# Substitutions in a nanobody against a bacterial RNA methyltransferase

Target, a bacterial RNA methyltransferase or one domain of it: MAYSEYLADRVRPRLKGKGELEEKKMMGGLIFMVNGKMCLGIMFDKKSEEDKLMVRVGKLNYEVLLTKTGSKPMDFTGKPLRGFLFVGPDGIDAEDDLDFWVEKALEFNRLLNQ

Starting nanobody: EVQLVESGGGLVQPGGSLRLSCAASGFTFEFSWMSWVRQAPGKGLEWVATILGDGDFIDYVDSVKGRFTISRDNAKKSLYLQMNSLRAEDTAVYYCAKERGPFSPDFSRGQGTLVTVSS

In silico complex, binder last:
């Protein structure tokens, strides 16, 4: 039921100017809405004691993106929510890696808003 | 205390329709992922559908796509499942499920409501 304000402050500048932005507290974390659609999220995983980025990538590239460092399925009721994934610190600590994931989320968000 | 109460089950012929409801209390409903899961006689639990937020994300198990519609009313703290074109294999106890966090496969559920699809 928490999220890192430090990670949030890293994400916010990357979303500036990318559409109508809204932040909502959902799913025990912080969700960044872009043009009315879930785009990214920040959640604290108490079991691993890690802050994780939720990335909405859509079903098309989902399987390939799951092979990247730090990415994991986002499970609910024992089933992955295909099109969403979590990225832990290994995949977002470097600024270039965070840039990659934010761009993947924005790429899919643009498709949703067509 | 999380409480989930399912209703709307019954006996229906193949091809028929039913609408299931779930009344929720004891948590911030609008901030929770909600799902329907079902259990056929002698089988394990099967995920049926999930709805997030105000309906921004909805997904279904393949066997019910085009026939079932999940929806929610956040003001009434209610979750719904409209089931059309019912088949014998849809016979099951249906449960309303509330997630227990984005990193847990566990869920809270109610007592369930029985749907029987039979001639």
């Amino acid at each position: 039921m928490a999220y890192s304000e430090y990670l949030a402050d890293r994400v916010r500048p990357r979303l500036k100017g990318k559409g109508e932005l809204e932040e909502k507290k959902m799913m025990g974390g912080l969700i960044f809405m872009v043009n009315g659609k879930m785009c990214l999220g920040i959640m604290f995983d108490k079991k691993s004691e890690e802050d994780k980025l939720m990335v909405r990538v859509g079903k098309l590239n989902y399987e390939v993106l799951l092979t990247k460092t730090g990415s994991k399925p986002m499970d609910f009721t024992g089933k992955p929510l295909r099109g969403f994934l979590f990225v832990g610190p290994d995949g977002i600590d470097a600024e270039d890696d965070l840039d990659f994931w934010v761009e993947k989320a924005l790429e899919f968000n643009r498709l949703l808003n067509q | 205390e999380v409480q989930l109460v399912e209703s709307g089950g019954g006996l229906v012929q193949p091809g028929g329709s039913l609408r299931l409801s779930c009344a929720a209390s004891g948590f911030t409903f609008e901030f929770s992922w909600m799902s329907w899961v079902r259990q056929a006689p002698g089988k394990g639990l099967e995920w049926v559908a999930t709805i997030l937020g105000d309906g921004d994300f909805i997904d279904y198990v393949d066997s019910v796509k085009g026939r079932f519609t999940i929806s929610r009313d956040n003001a009434k703290k209610s979750l719904y499942l409209q089931m059309n074109s019912l088949r014998a294999e849809d016979t099951a106890v249906y449960y309303c499920a509330k997630e227990r966090g984005p990193f847990s496969p566990d869920f809270s559920r109610g007592q369930g409501t029985l749907v029987t699809v039979s001639s």

The site combines hydrophobic strand residues (Met38, Met43, Phe84, Phe86), loops carrying Met27 and Phe76, and the basic Lys37, Arg56 and Lys59. Initially, binder Trp33 lies against both loops, CDR2 aspartates pair with target Arg56 and Lys59, and CDR3 covers target Met43 and Phe86.

Numbering is sequential along each chain, and all substitutions are in the binder. Every structure and outcome here is a computed prediction, with nothing measured experimentally.

## Val35 and Glu54

With valine in place of Ser35 (CDR1) and glutamate in place of Asp54 (CDR2), the mutant ranks lower than the start. Ser35 originally touches target Phe76, while Asp54 grazes target Lys24. Branched valine may crowd Phe76, but there is no reliable pose to confirm this.

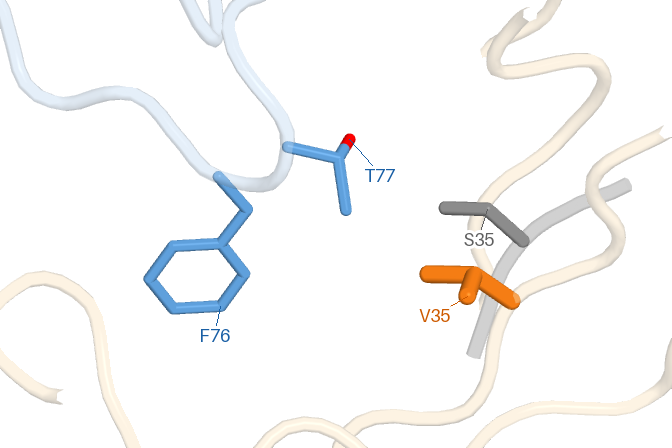
Valine in place of Ser35 is shown near target Phe76 and Thr77, with the old side chain gray, the new orange and the target's residues blue. In every panel, a dashed line is a polar contact in that particular model; the text counts only contacts that most of the models share.

## Met54 and Gly107

Methionine in place of Asp54, with glycine in place of Phe107 (CDR3), underperforms the start in silico. Glycine removes a ring that rests on target Thr77 and may loosen the loop, though the mutant's placement is uncertain.

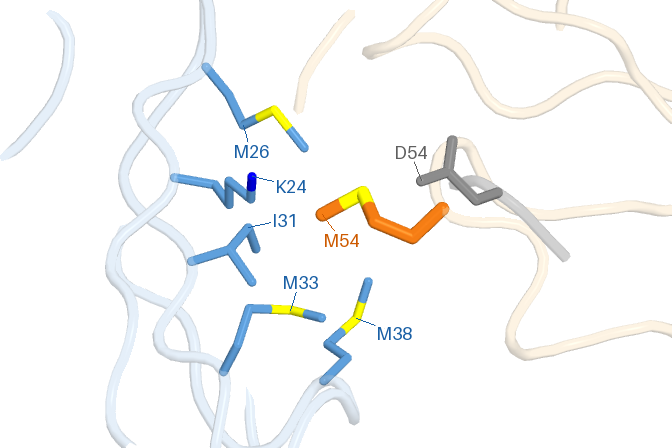
Methionine in place of Asp54 appears with target Lys24, Met26 and Met38.

## Trp52, Gln56, Tyr103 and His107

Tryptophan in place of Leu52, glutamine in place of Asp56, tyrosine in place of Phe103 and histidine in place of Phe107 are together disfavored by the calculation. Neutral glutamine cannot keep the salt bridge to target Arg56, and tryptophan adds bulk where leucine meets target Met38. Without a dependable pose, the cause stays open.

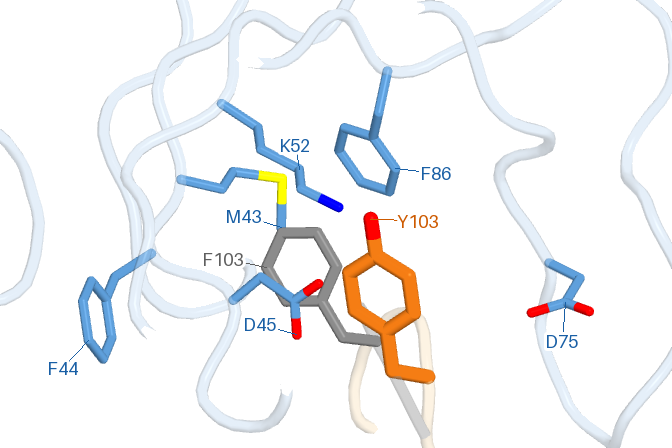
Tyrosine in place of Phe103 appears with target Met43, Asp45 and Phe86.

## Ala53 and Thr102

Alanine in place of Gly53 (CDR2) and threonine in place of Pro102 (CDR3) rank lower than the start. Proline sits against target Met43 and Phe86, a greasy surface that may suit polar threonine less well. The new contacts cannot be assigned confidently.

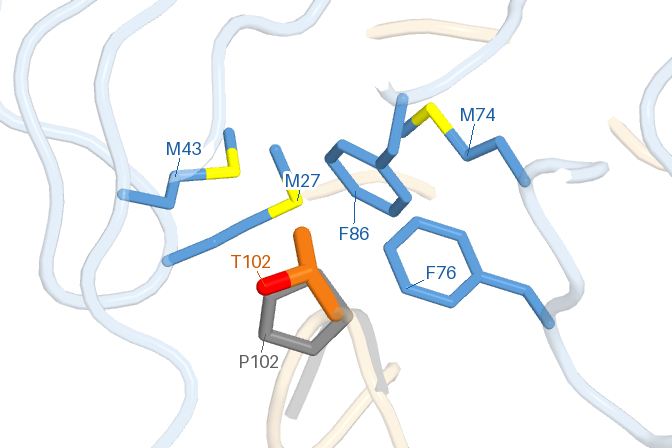
Threonine in place of Pro102 is drawn with target Met43, Phe76 and Phe86.

## Tyr57, Ser101, Phe102 and Arg105

This mutant has tyrosine in place of Phe57, serine in place of Gly101, phenylalanine in place of Pro102 and arginine in place of Pro105. It ranks far higher and becomes the best design so far.

In CDR3, Phe102 reaches target Met26, Met27, Ile31, Met43, Met54, Met74 and Phe76. Flexible methionines mold well around aromatic rings, so it plausibly fills a hollow that proline cannot. Arg105 hydrogen-bonds to the backbone of target Thr77, which proline only brushed, while Ser101 makes little contact. In CDR2, Tyr57 keeps target Phe84, adds Leu81 and Arg82, and bonds to the Arg82 backbone. All four substitutions carry forward and share the credit.

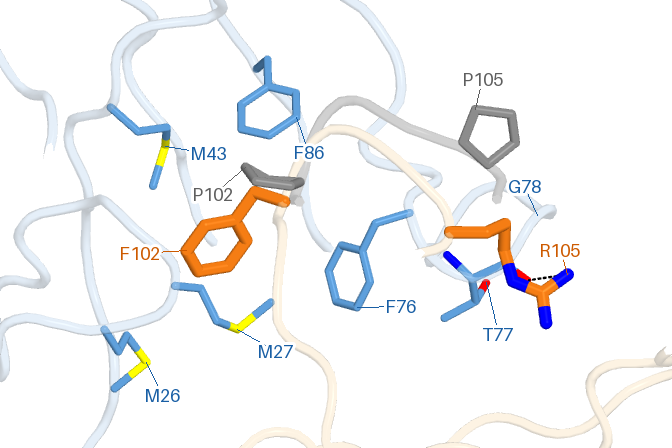
Phenylalanine in place of Pro102 and arginine in place of Pro105 appear with target Met27, Met43, Phe76 and Thr77.

## Tyr50 and Tyr103

The calculation strongly disfavors tyrosine in place of both Thr50 (CDR2) and Phe103. Tyr50 gains packing against target Phe76 and Leu81, while position 103 loses target Phe44. Crowding at 50 or a poorly accommodated hydroxyl at 103 could outweigh the gain.

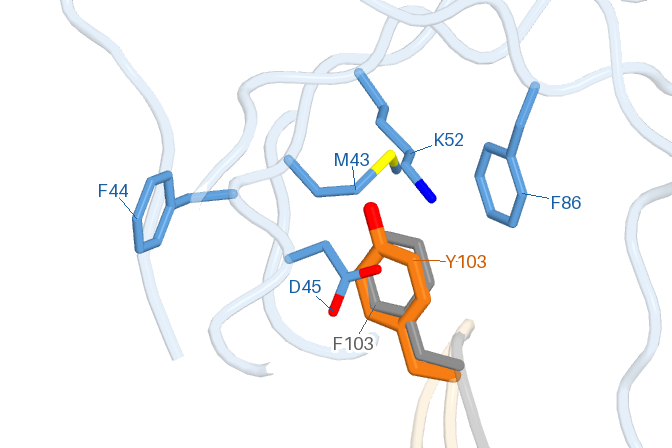
Tyrosine in place of Phe103 is shown with target Met43, Phe44 and Phe86.

## Asp101 and Thr105

Aspartate in place of Ser101 and threonine in place of Arg105 underperform the best design so far in silico. Short threonine loses the hydrogen bond to target Thr77, and Asp101 only grazes target Met27, apparently leaving its charge without a partner.

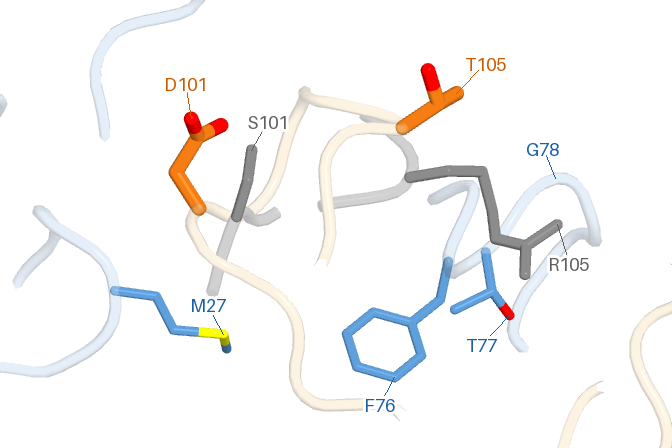
Threonine in place of Arg105 and aspartate in place of Ser101 appear with target Met27, Thr77 and Gly78.

## Tyr102 and Tyr103

With tyrosine in place of both Phe102 and Phe103, the design ranks far lower. No trustworthy pose emerges. Burying a hydroxyl among the target methionines around position 102 could be costly, although Tyr103 may also contribute.

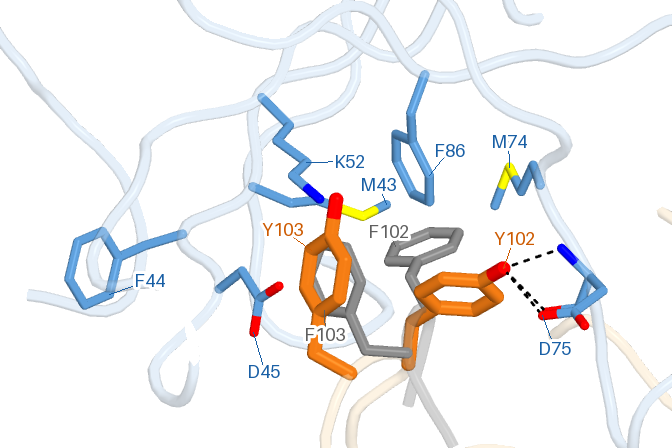
Tyrosines in place of Phe102 and Phe103 are drawn with target Met43, Met74 and Phe86.

## Glu31 and Trp57

Glutamate in place of Phe31 (CDR1) and tryptophan in place of Tyr57 are heavily disfavored by the calculation. Phe31 lies against target Lys24, and Tyr57 bonds to target Arg82. Glutamate could in principle pair with the lysine, but the modelled complex is too uncertain to explain the result.

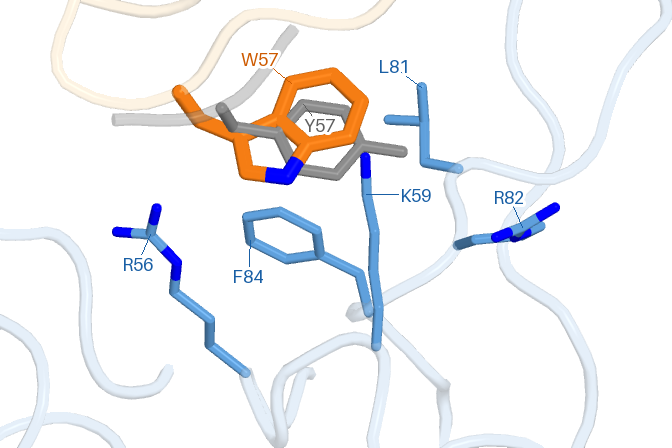
Tryptophan in place of Tyr57 appears with target Leu81, Arg82 and Phe84.

## Tyr52 and Asn57

Tyrosine in place of Leu52, with asparagine in place of Tyr57, ranks lower. Tyr52 extends beyond target Met38 to Arg56 and Phe84. Asn57 retains the bond to the target Arg82 backbone but loses packing against Leu81 and Arg82, suggesting that the ring matters too.

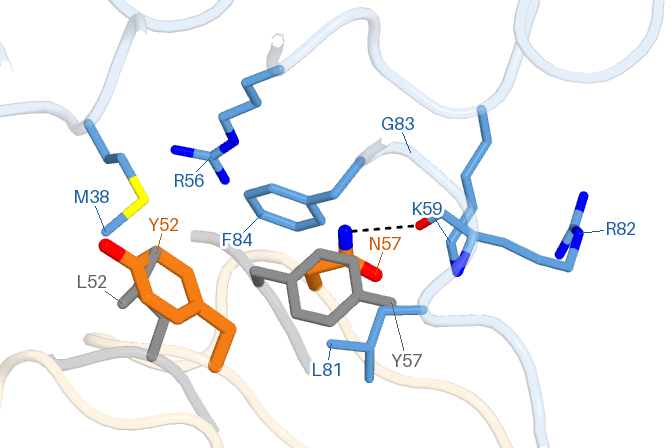
Asparagine in place of Tyr57 and tyrosine in place of Leu52 appear with target Met38, Arg82 and Phe84.

## Ile33 and Trp57

Isoleucine in place of Trp33 (CDR1) and tryptophan in place of Tyr57 underperform by a wide margin in silico. Ile33 keeps target Met27 and Phe76 but gives up Met38, Met74, Leu81 and Phe84. Since Trp57 preserves tyrosine's contacts, losing the broad indole at 33 seems the likelier cause.

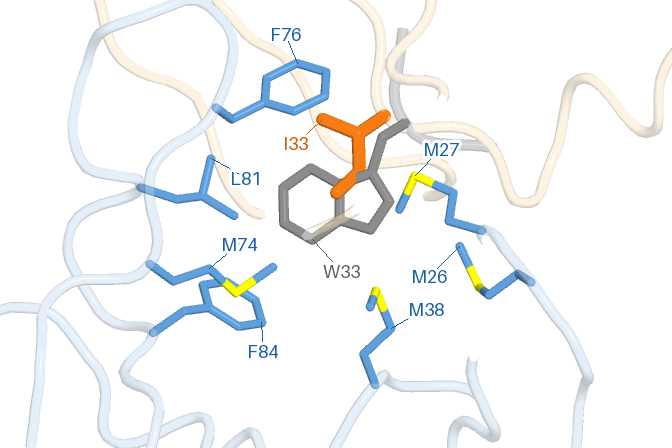
Isoleucine in place of Trp33 is shown with target Met27, Met38 and Phe76.

## Ile57 and Glu59

The mutant with isoleucine in place of Tyr57 and glutamate in place of Asp59 (CDR2) ranks far lower. Ile57 touches target Arg56 and Phe84 but loses Leu81 and the Arg82 hydrogen bond. A new salt bridge from Glu59 to target Lys59 apparently cannot compensate.

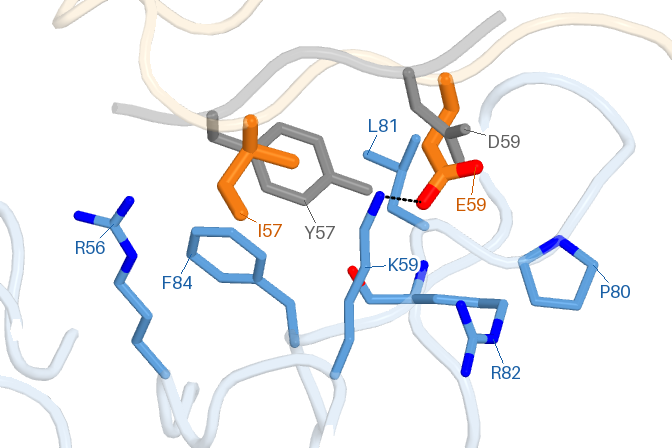
Isoleucine in place of Tyr57 and glutamate in place of Asp59 appear with target Lys59, Arg82 and Phe84.

## Ser56 and Pro99

Serine in place of Asp56 (CDR2) and proline in place of Glu99 (CDR3) are favored by the calculation, and both carry forward. Position 56 trades a salt bridge with target Lys37 for hydrogen bonds to target Arg56. Pro99 touches target Met27 and Phe76 as glutamate did, and may help by removing a charge there or stiffening the loop. Binder Asp54 loses its hydrogen bonds to target Lys37 and Met38, as in several lower-ranked mutants, so that loss alone is unlikely to explain their results.

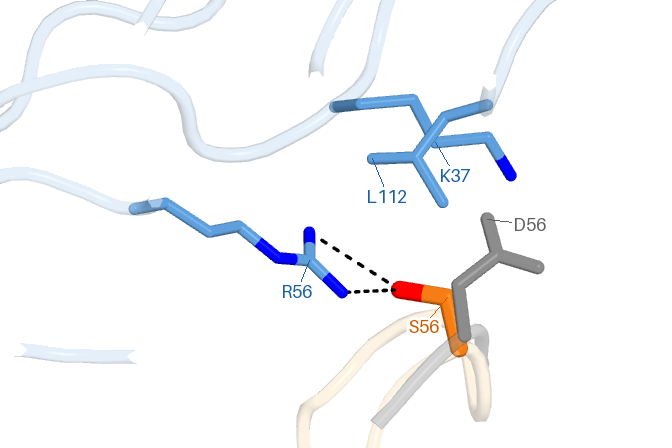
Serine in place of Asp56 is drawn with target Lys37, Arg56 and Leu112.

## Lys58 and Leu103

Lysine in place of Ile58 (CDR2) and leucine in place of Phe103 outperform the best design so far in silico, and both are kept. Lys58 makes a backbone hydrogen bond to target Lys59, which isoleucine scarcely met, hinting at a shift in loop position. Leu103 retains target Met43, Asp45 and Phe86 while releasing Met1, Phe44 and Lys52, so a ring seems dispensable here.

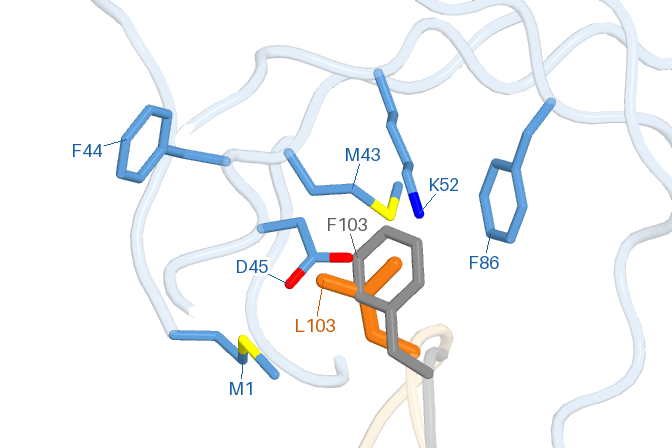
Leucine in place of Phe103 appears with target Met43, Asp45 and Phe86.

## Phe53 and Asp56

Phenylalanine in place of Gly53, with aspartate in place of Ser56, ranks about level and is not kept. Phe53 reaches target Met26 and Met33 from a position with no steady contact, and Asp56 regains its salt bridge to target Lys37. The substitutions may be neutral or may cancel.

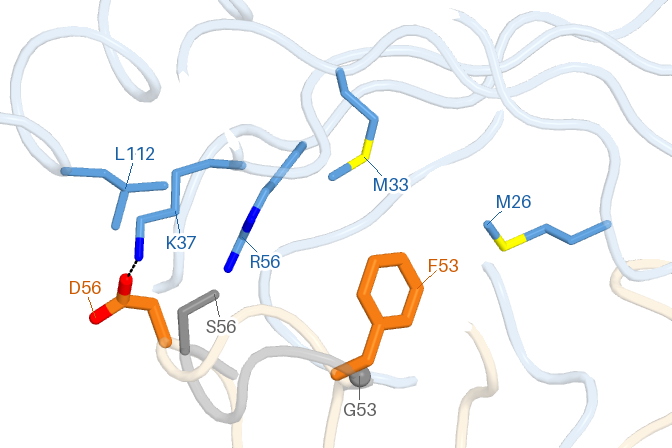
Aspartate in place of Ser56 and phenylalanine in place of Gly53 appear with target Met26, Met33 and Lys37.

## Tyr32 and Phe53

Tyrosine in place of Ser32 (CDR1) and phenylalanine in place of Gly53 are strongly disfavored by the calculation. Tyr32 newly touches target Met27, and Phe53 meets target Met26, Met33 and Met38. The added bulk may displace neighbors, since binder Phe31 and Leu52 lose target Lys24 and Met38, respectively.

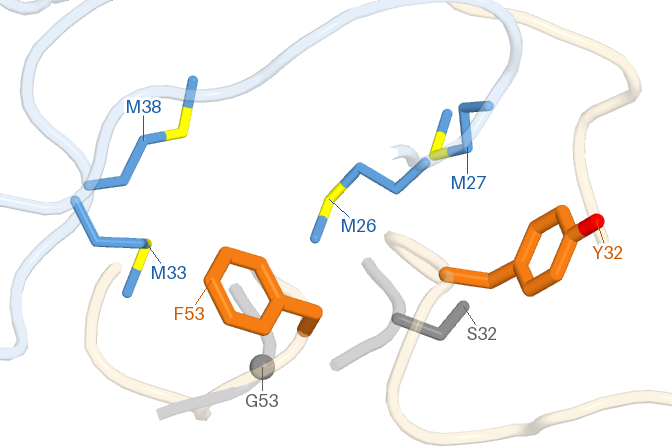
Phenylalanine in place of Gly53 and tyrosine in place of Ser32 appear with target Met26, Met27 and Met38.

## Tyr32 and Asp56

With tyrosine in place of Ser32 and aspartate in place of Ser56, the mutant ranks far lower. Asp56 pairs with target Lys37 and Arg56, and Tyr32 again meets target Met27, but binder Phe31 loses target Lys24 and binder Trp33 loses target Met38. Because Phe53 and Asp56 are tolerated together, Tyr32 is the likely liability in both mutants that carry it.

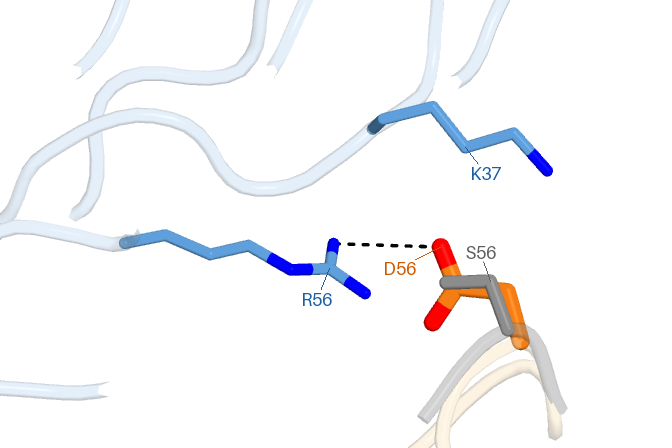
Aspartate in place of Ser56 is shown with target Lys37 and Arg56.

## The final design and what the target wants

The best design overall carries Ser56, Tyr57, Lys58, Pro99, Ser101, Phe102, Leu103 and Arg105. It ranks far above the start, with a confidently predicted interface.

Final sequence: EVQLVESGGGLVQPGGSLRLSCAASGFTFEFSWMSWVRQAPGKGLEWVATILGDGSYKDYVDSVKGRFTISRDNAKKSLYLQMNSLRAEDTAVYYCAKPRSFLSRDFSRGQGTLVTVSS

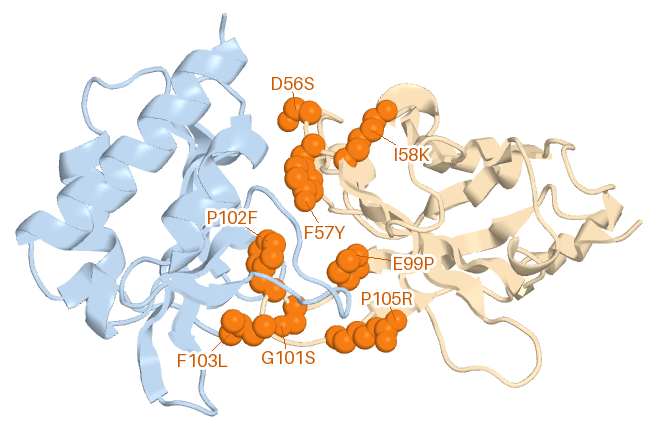
The final complex shows the target in pale blue and the binder in pale orange, with substituted side chains as orange spheres.

Substitutions always come in groups here, so preferences at single positions are inferences. The predictions favor large hydrophobic rings, binder Trp33 and Phe102, against the target's methionines and Phe76, supported by nonpolar Pro99 and Leu103. Around this core they favor hydrogen bonds: Tyr57 and Arg105 to the target backbone at Arg82 and Thr77, Ser56 to target Arg56, and the Lys58 backbone to target Lys59.

They disfavor designs with tyrosine at binder positions 32, 50, 102 or 103, the smaller isoleucine at 33 or threonine at 105, or tryptophan, asparagine or isoleucine in place of Tyr57. Extra salt bridges or packing are no guarantee of better predicted binding, particularly when established contacts are lost in exchange.